# Substitutions in a minibinder against an antibiotic biosynthesis monooxygenase

The target is an antibiotic biosynthesis monooxygenase from Pseudomonadota, possibly a single domain of the protein. Its site comprises a helical stretch, the loop that follows and neighbouring strands, and it is approached here by an 85-residue minibinder. All structures are computed, so every effect on binding is a prediction rather than a measurement.

Target sequence: MPISIVSKLTCKDGKQAEMVLALKAMRTAVQENEPGTIFFLIHKCRKDPVAYYIVEQYADEEAGDAHGKSDAFKKSVDSLHEVVDKPPEHFSMDLIV

Starting binder: MSKKVRLVLFGSYDEISEEFMKELAKLMREKGVEKGEKKTFKVGDKTIAVRRLSEEDVSIKVETDDEKYLVFGRIDENGELVEVR

In silico complex, binder last:
């Protein structure tokens, strides 16, 4: 059963370029190393200039769990720690259609 | 700890105990972590980097040999570290 995740990240003002670079690097690493990922899409919020939304879908729980173990992902944690300005919001969902 | 954060985006996670959060809050008070400041601590085999995001919110990077993840906590009016998203 595919699992979808929506995450809202709030960027420290003035660090938007760094946030985008970190999220793009994470997407590249996911595309190259994580075959159970159905999609991993990064969005800039239209209304809030420091808000970013990541919409992800994994084939199953095992695929989602594997996402977190790559060296590229561990490096993304370091980058995100420097630029995230509020606790993220996460929503995990089962695919219906 | 009554709340745990599972950060699928940010890698492996570990259960965060209430005892760990209290120990970390004590270290933050002793060393004085101000808004916008980042400080690093060692707790057992964990390397902890805390960044104070606001008067209330902290970002906590936890790293061991095998795991690296982010957790978030909140500082209450008594200076205690509570609630992790």
């Amino acid at each position: 059963m595919p699992i979808s995740i929506v995450s809202k990240l709030t960027c420290k003002d003035g660090k938007q370029a760094e946030m985008v670079l970190a999220l793009k690097a994470m997407r590249t690493a996911v595309q190259e190393n994580e075959p159970g990922t159905i999609f991993f899409l990064i969005h800039k919020c239209r209304k809030d200039p420091v808000a970013y939304y990541i919409v992800e879908q994994y084939a199953d729980e095992e695929a989602g769990d594997a996402h977190g173990k790559s060296d590229a992902f561990k490096k993304s944690v370091d980058s995100l720690h420097e630029v995230v300005d509020k606790p993220p919001e996460h929503f995990s969902m089962d695919l219906i259609v | 700890m009554s709340k745990k954060v599972r950060l699928v985006l940010f890698g492996s996670y570990d259960e965060i105990s209430e005892e760990f959060m209290k120990e970390l809050a004590k270290l933050m008070r002793e060393k004085g972590v101000e808004k916008g400041e980042k400080k690093t601590f060692k707790v057992g085999d964990k390397t902890i980097a805390v960044r104070r995001l606001s008067e209330e919110d902290v970002s906590i990077k936890v790293e061991t040999d095998d795991e690296k993840y982010l957790v978030f906590g909140r500082i209450d009016e008594n200076g205690e570290l509570v609630e992790v998203r």

Each step modifies the best design so far and is compared with it. Substituted positions always belong to the binder.

## 1. Position 7

The first substitution is L to Q at position 7, in helix 1, where leucine makes no stable target contact. It is predicted to be strongly advantageous and is carried forward. Q7 only grazes target H90, but binder V8 gains packing against target Y58 and a backbone hydrogen bond to H67, while binder R85 leaves target P87. The benefit may therefore come indirectly, from a reseated helix.

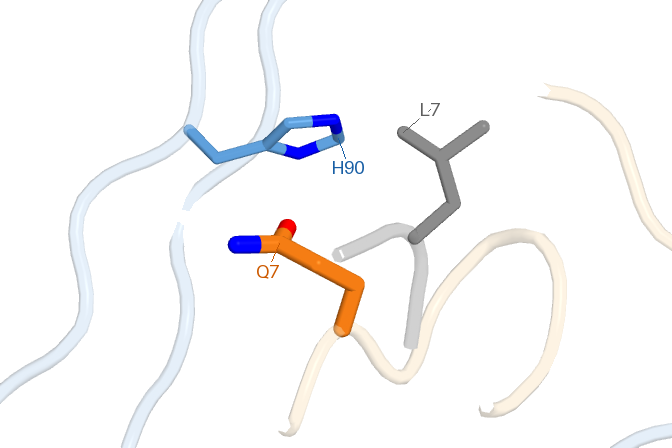
L to Q at position 7 beside target H90, with the old side chain gray, the new one orange and target residues blue. In every panel, a dashed line is a polar contact in that particular model; the description keeps to bonds found in a majority of the models.

## 2. Positions 8, 49, 69 and 70

This step combines V to E at position 8, A to Q at 49, Y to W at 69 and L to N at 70. On the target, V8 contacts I5, Y58, G64 and H67, the A49 backbone bonds to H81, Y69 brushes V77, and L70 covers V77, L80 and H81. The combination is predicted to be severely damaging, with no reliable binding pose. Polar groups at the packed positions 8 and 70 are plausible causes.

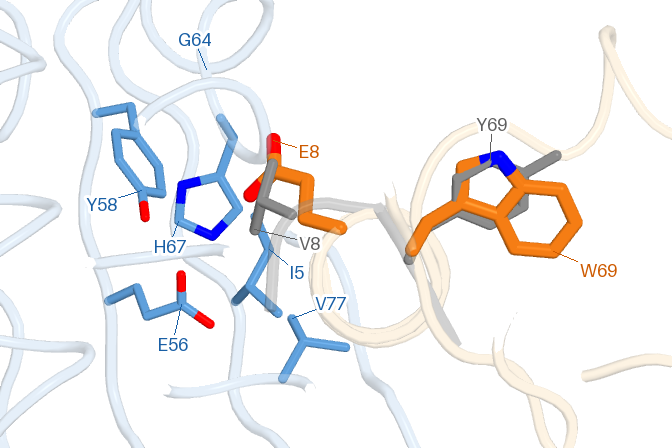
V to E at position 8 and Y to W at 69, overlaid on the earlier pose near target I5, Y58, H67 and V77.

## 3. Position 72

F to V at position 72 replaces a strand 4 ring resting on target V84, P87 and P88. Heavy damage is predicted, and the binder cannot be placed with confidence. Valine probably cannot span the surface that the ring covers.

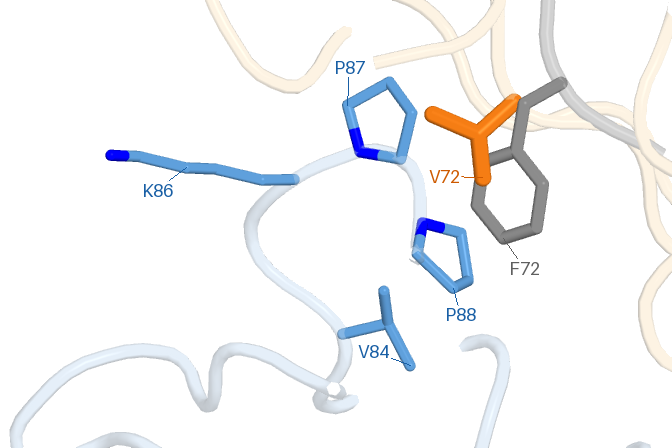
F to V at position 72, overlaid on the earlier pose near target V84, P87 and P88.

## 4. Positions 7, 38, 67 and 68

Q to W at position 7 accompanies K to E at 38, E to F at 67 and K to S at 68. Q7 and E67 graze target H90 and K74, respectively, while K38 and K68 form salt bridges with target E82 and D78. The set is predicted to be highly damaging and leaves the pose uncertain. Removing two positive charges that face an acidic helix may contribute.

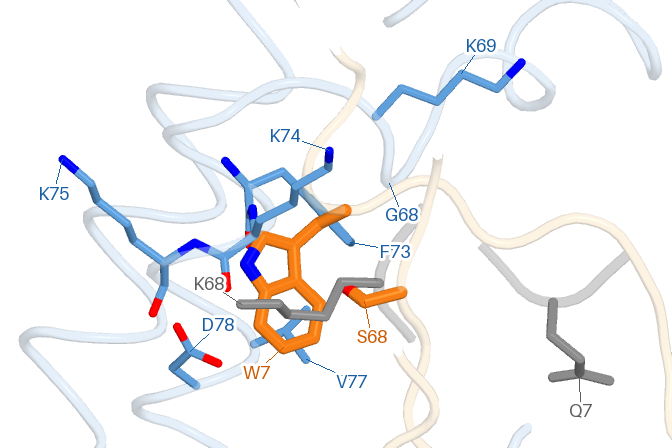
Q to W at position 7 and K to S at 68, overlaid on the earlier pose near target K74, V77 and D78.

## 5. Positions 53, 61, 65 and 68

The substitutions are L to N at position 53, K to M at 61, D to H at 65 and K to H at 68. L53 lies against target D85 and K86, both lysines pair with target D78, and binder D65 has no steady partner. Together they are predicted to be very damaging. No dependable pose emerges, perhaps because neither methionine nor mostly neutral histidine replaces lysine's charge.

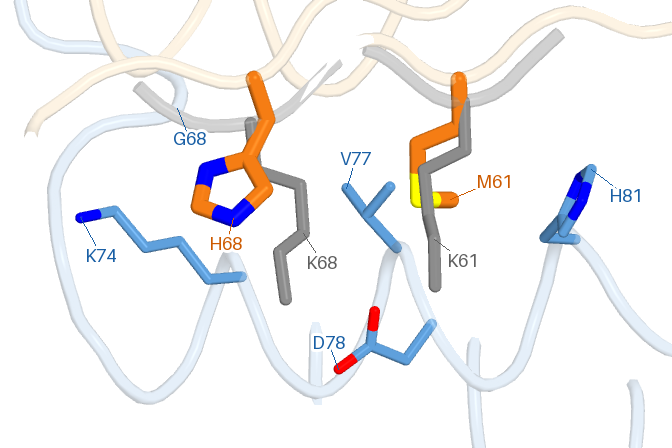
K to H at position 68 and K to M at 61, overlaid on the earlier pose near target V77, D78 and H81.

## 6. Positions 7, 8, 52 and 59

Here Q to L at position 7 joins V to L at 8, R to Y at 52 and S to Q at 59. Q7 skims target H90, V8 sits against target Y58 and its neighbours, R52 lacks stable contacts, and S59 hydrogen-bonds to target H81. The prediction is severe damage, without a credible pose. Reversing step 1 may contribute, as may crowding at positions 8 and 59.

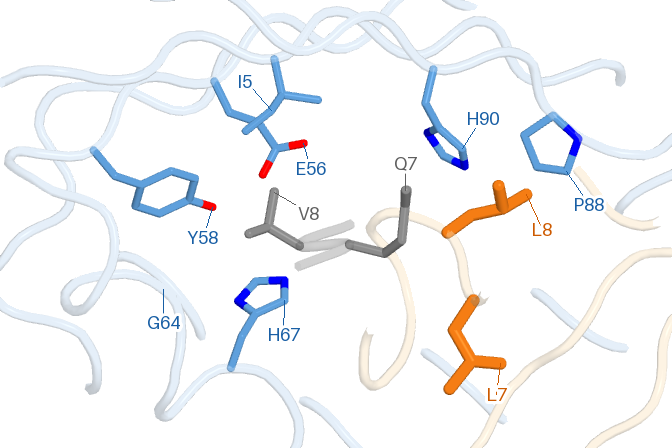
V to L at position 8 and Q to L at 7, overlaid on the earlier pose near target Y58, H67 and H90.

## 7. Position 10

F to Y at position 10 adds a hydroxyl to a helix 1 ring touching target L9, L80, P88 and H90. This is predicted to be damaging. Tyrosine keeps only L80 and P88, and new salt bridges from binder R6 to target E61 and D65 do not compensate. The hydroxyl probably suits this largely nonpolar patch poorly.

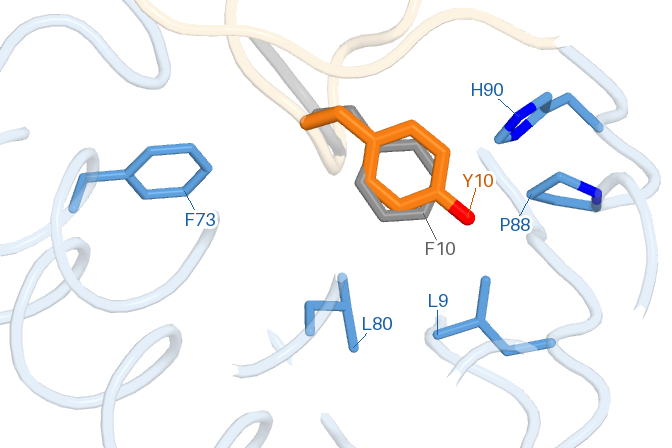
F to Y at position 10 among target L9, L80, P88 and H90.

## 8. Position 51

In strand 2, R to Y at position 51 replaces an arginine that bonds to the target H81 backbone but lies near the like-charged target K12. The predicted effect is damaging. Tyrosine packs against both residues and loses the hydrogen bond, suggesting that the bond is worth more than relief from repulsion.

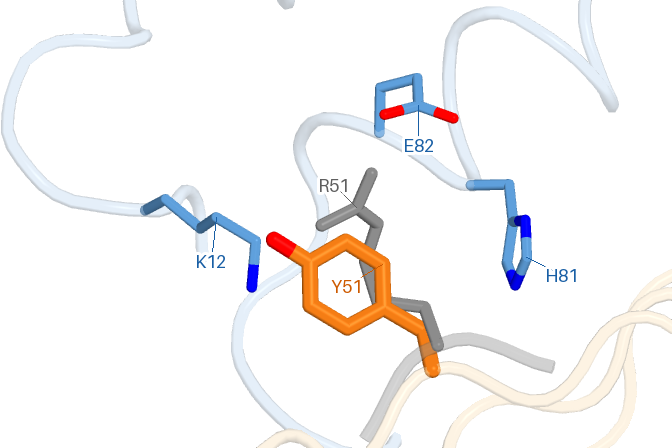
R to Y at position 51 beside target K12, H81 and E82.

## 9. Positions 8, 16, 49 and 59

This step makes V to P at position 8, I to E at 16, A to S at 49 and S to N at 59. V8 contacts target I5, Y58, G64 and H67, I16 has no steady contact, and A49 and S59 bond to target H81. The variant is predicted to be strongly damaging. S49 and N59 still engage H81, but P8 retains only target I5. Proline may distort helix 1, although its effect is not isolated.

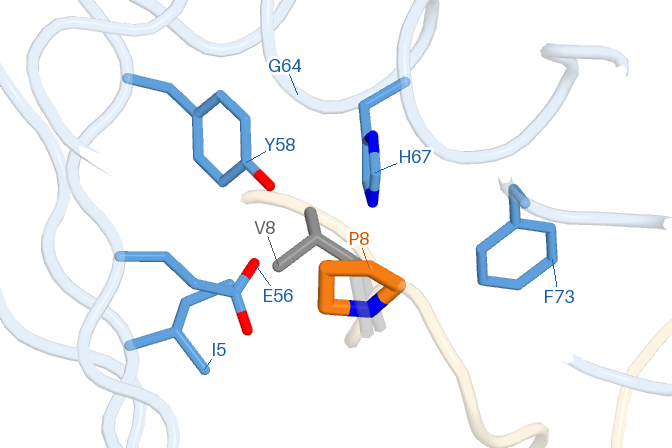
V to P at position 8 near target I5, Y58, G64 and H67.

## 10. Positions 51, 57, 61 and 67

R to Y at position 51 returns with D to A at 57, K to R at 61 and E to F at 67. The original residues' target partners include H81, P87, D78 and K74, respectively. Major damage is predicted, and the pose is unresolved. Tyrosine 51 is already unfavorable alone, and the other substitutions appear to add to its cost.

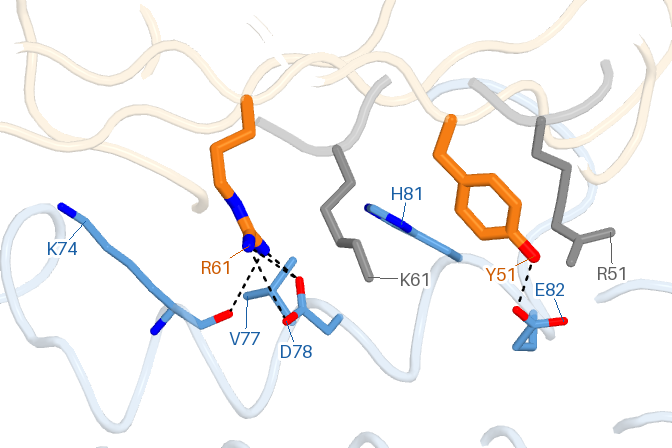
R to Y at position 51 and K to R at 61 near target D78, H81 and E82.

## 11. Positions 6, 9, 53 and 72

R to E at position 6 comes with L to D at 9, L to M at 53 and F to D at 72. R6 has no stable partner, binder L9 touches target L9, M26 and F40, and L53 and F72 cover the target loop from V84 to P88. These changes are predicted to be severely damaging, yielding no trustworthy pose. Burying carboxylates against nonpolar surfaces is a likely penalty.

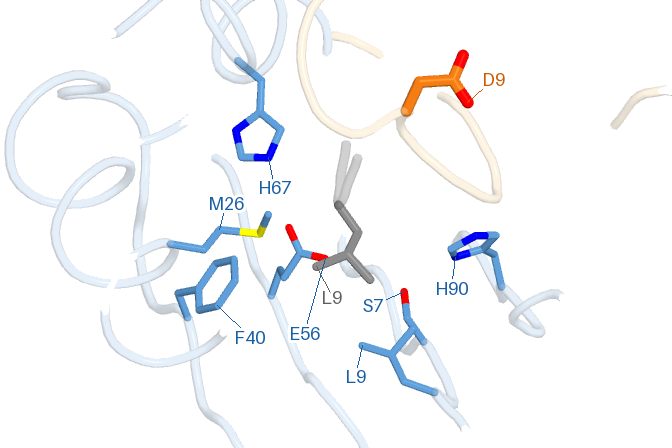
L to D at position 9, overlaid on the earlier pose near target L9, M26 and F40.

## 12. Positions 6, 53, 61 and 67

The next set is R to L at position 6, L to I at 53, K to E at 61 and E to D at 67. R6 lacks steady contacts, L53 meets target D85 and K86, K61 pairs with target D78, and E67 brushes target K74. It is predicted to be highly damaging, with uncertain placement. Charge reversal at 61 could turn a salt bridge into repulsion.

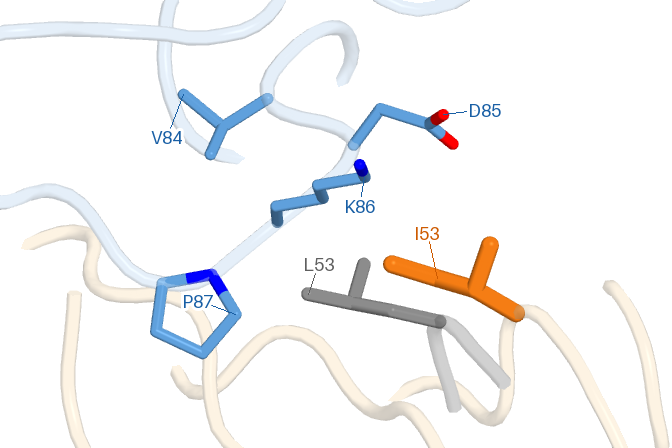
L to I at position 53, overlaid on the earlier pose near target D85 and K86.

## 13. Position 49

A to D at position 49 alters a strand 2 residue whose backbone bonds to target H81. The substitution is predicted to be tolerated, with essentially no change, and is not retained. The bond survives, and added packing on H81 may offset the aspartate's proximity to acidic target E82.

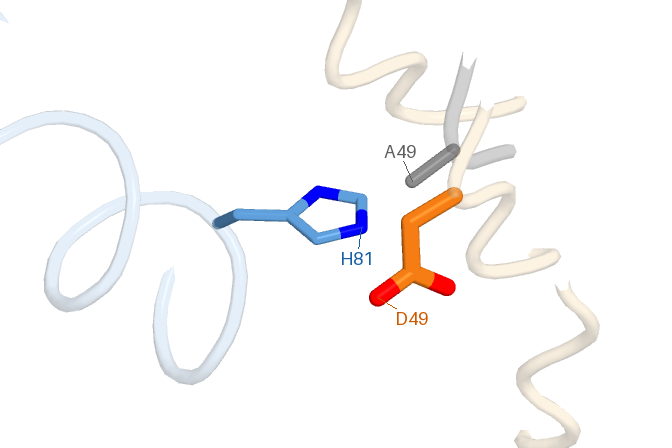
A to D at position 49 beside target H81.

## 14. Position 60

In strand 3, I to Q at position 60 replaces a residue in marginal contact with target H81. The change is predicted to be very damaging, and no reliable pose remains. That slight contact does not explain the result, though the position may need a hydrophobic side chain.

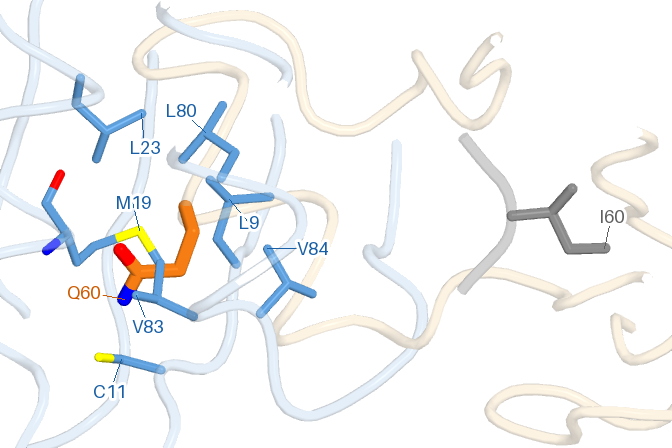
I to Q at position 60, overlaid on the earlier pose near target L80, V83 and V84.

## 15. Positions 9, 11, 65 and 72

L to M at position 9 is combined with G to H at 11, D to E at 65 and F to L at 72. Binder L9 and F72 occupy their nonpolar patches, G11 skims target H67, G68 and F73, and binder D65 has no regular partner. The predicted damage is large, with no convincing pose. Added bulk at 11 or loss of the ring at 72 could be responsible.

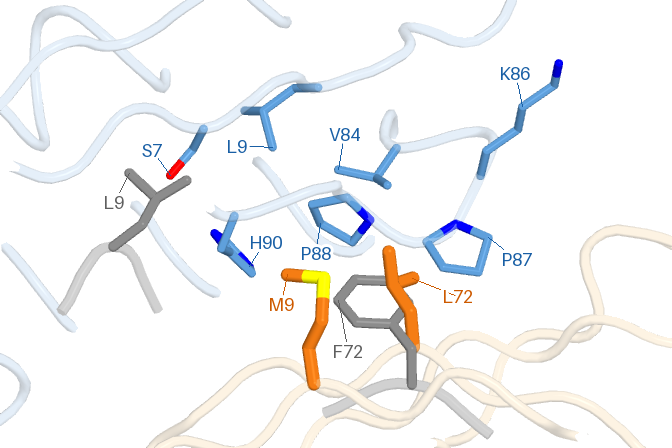
L to M at position 9 and F to L at 72, overlaid on the earlier pose near target L9, V84, P87 and P88.

## 16. Position 70

L to F at position 70 enlarges a strand 4 side chain nestled against target V77, L80 and H81. This is predicted to be strongly damaging and leaves the pose in doubt. Both residues are hydrophobic, so size or shape is the probable constraint.

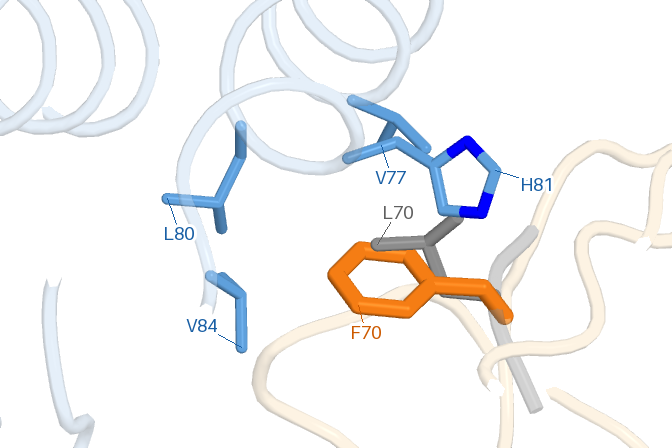
L to F at position 70 beside target V77, L80 and H81.

## 17. Position 72

F to N at position 72 puts a small amide in place of the ring covering target V84, P87 and P88. Severe damage is predicted, with no well-defined complex. Since nonpolar valine also fares badly, a broad ring face probably matters beyond hydrophobicity alone.

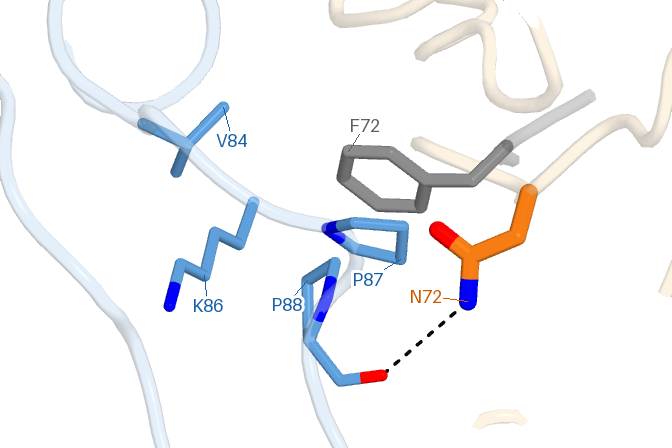
F to N at position 72 beside target V84, P87 and P88.

## 18. Position 59

S to P at position 59 replaces a strand 3 serine that hydrogen-bonds to target H81. Proline is predicted to be highly damaging, and the binder finds no assured pose. Lacking both a hydroxyl and a backbone NH, it may disrupt the bond and the strand together.

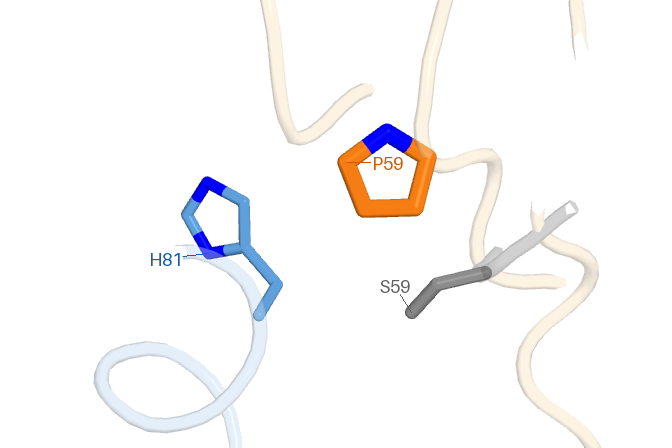
S to P at position 59 beside target H81.

## 19. Positions 4, 20, 60 and 73

This step makes K to L at position 4, F to L at 20, I to L at 60 and G to L at 73. K4 in helix 1 grazes target D65 and I60 grazes target H81, while F20 and G73 have no stable target contacts. The set is predicted to be strongly advantageous and is kept.

L4 now packs against target I3, I5, E61 and G64, whereas the other new leucines add no contacts. Binder Q7 and K61 gain packing on target D65 and D78, respectively, and S59 adds a backbone hydrogen bond to target H81. Binder F10 loses target L9, and L70 loses target L80. The hydrophobic contact at position 4 is a plausible explanation, but changes within the binder's fold could also contribute.

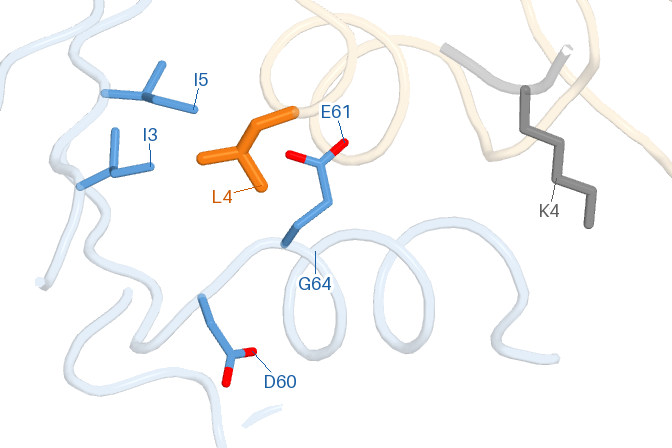
K to L at position 4 near target I3, I5, E61 and G64, with the earlier binder overlaid on the new pose.

## What the target favors

The best design overall carries the substitutions of steps 1 and 19. It is predicted to be far better than the start, and its interface is modelled with confidence.

Final binder: MSKLVRQVLFGSYDEISEELMKELAKLMREKGVEKGEKKTFKVGDKTIAVRRLSEEDVSLKVETDDEKYLVFLRIDENGELVEVR

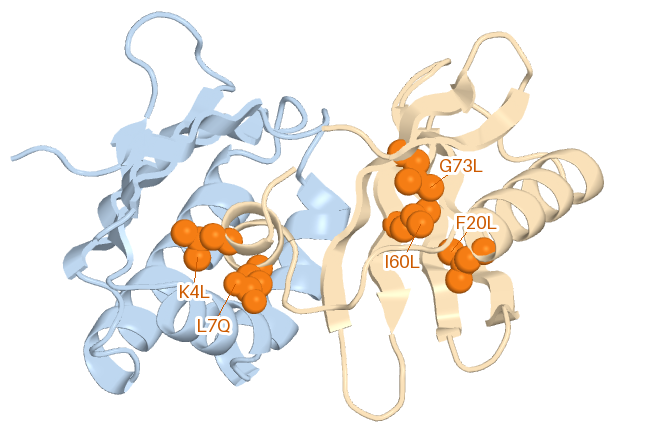
The final complex, with the target pale blue, the binder pale orange and side chains that differ from the start as orange spheres.

In binder helix 1, the predictions favor nonpolar L4 and V8 against the target surface around I5, Y58 and G64, glutamine over leucine at position 7, and phenylalanine over tyrosine at 10. In strand 4, they favor leucine at 70 against target V77 and H81, and the ring of F72 over target V84, P87 and P88.

Target H81 is the main hydrogen-bonding partner, engaging binder R51, S59 and the backbone of A49. Lysines at 38, 61 and 68 complement target E82 and D78, although the evidence for them, as for L4 and V8, comes only from combined substitutions.

The predictions argue against smaller residues at 72, a bulky ring at 70, tyrosine at 51, proline at 59 and a polar residue at 60. Less directly, they also disfavor acids at the packed positions 8 and 9 and the loss of positive charge opposite the target's acidic helix.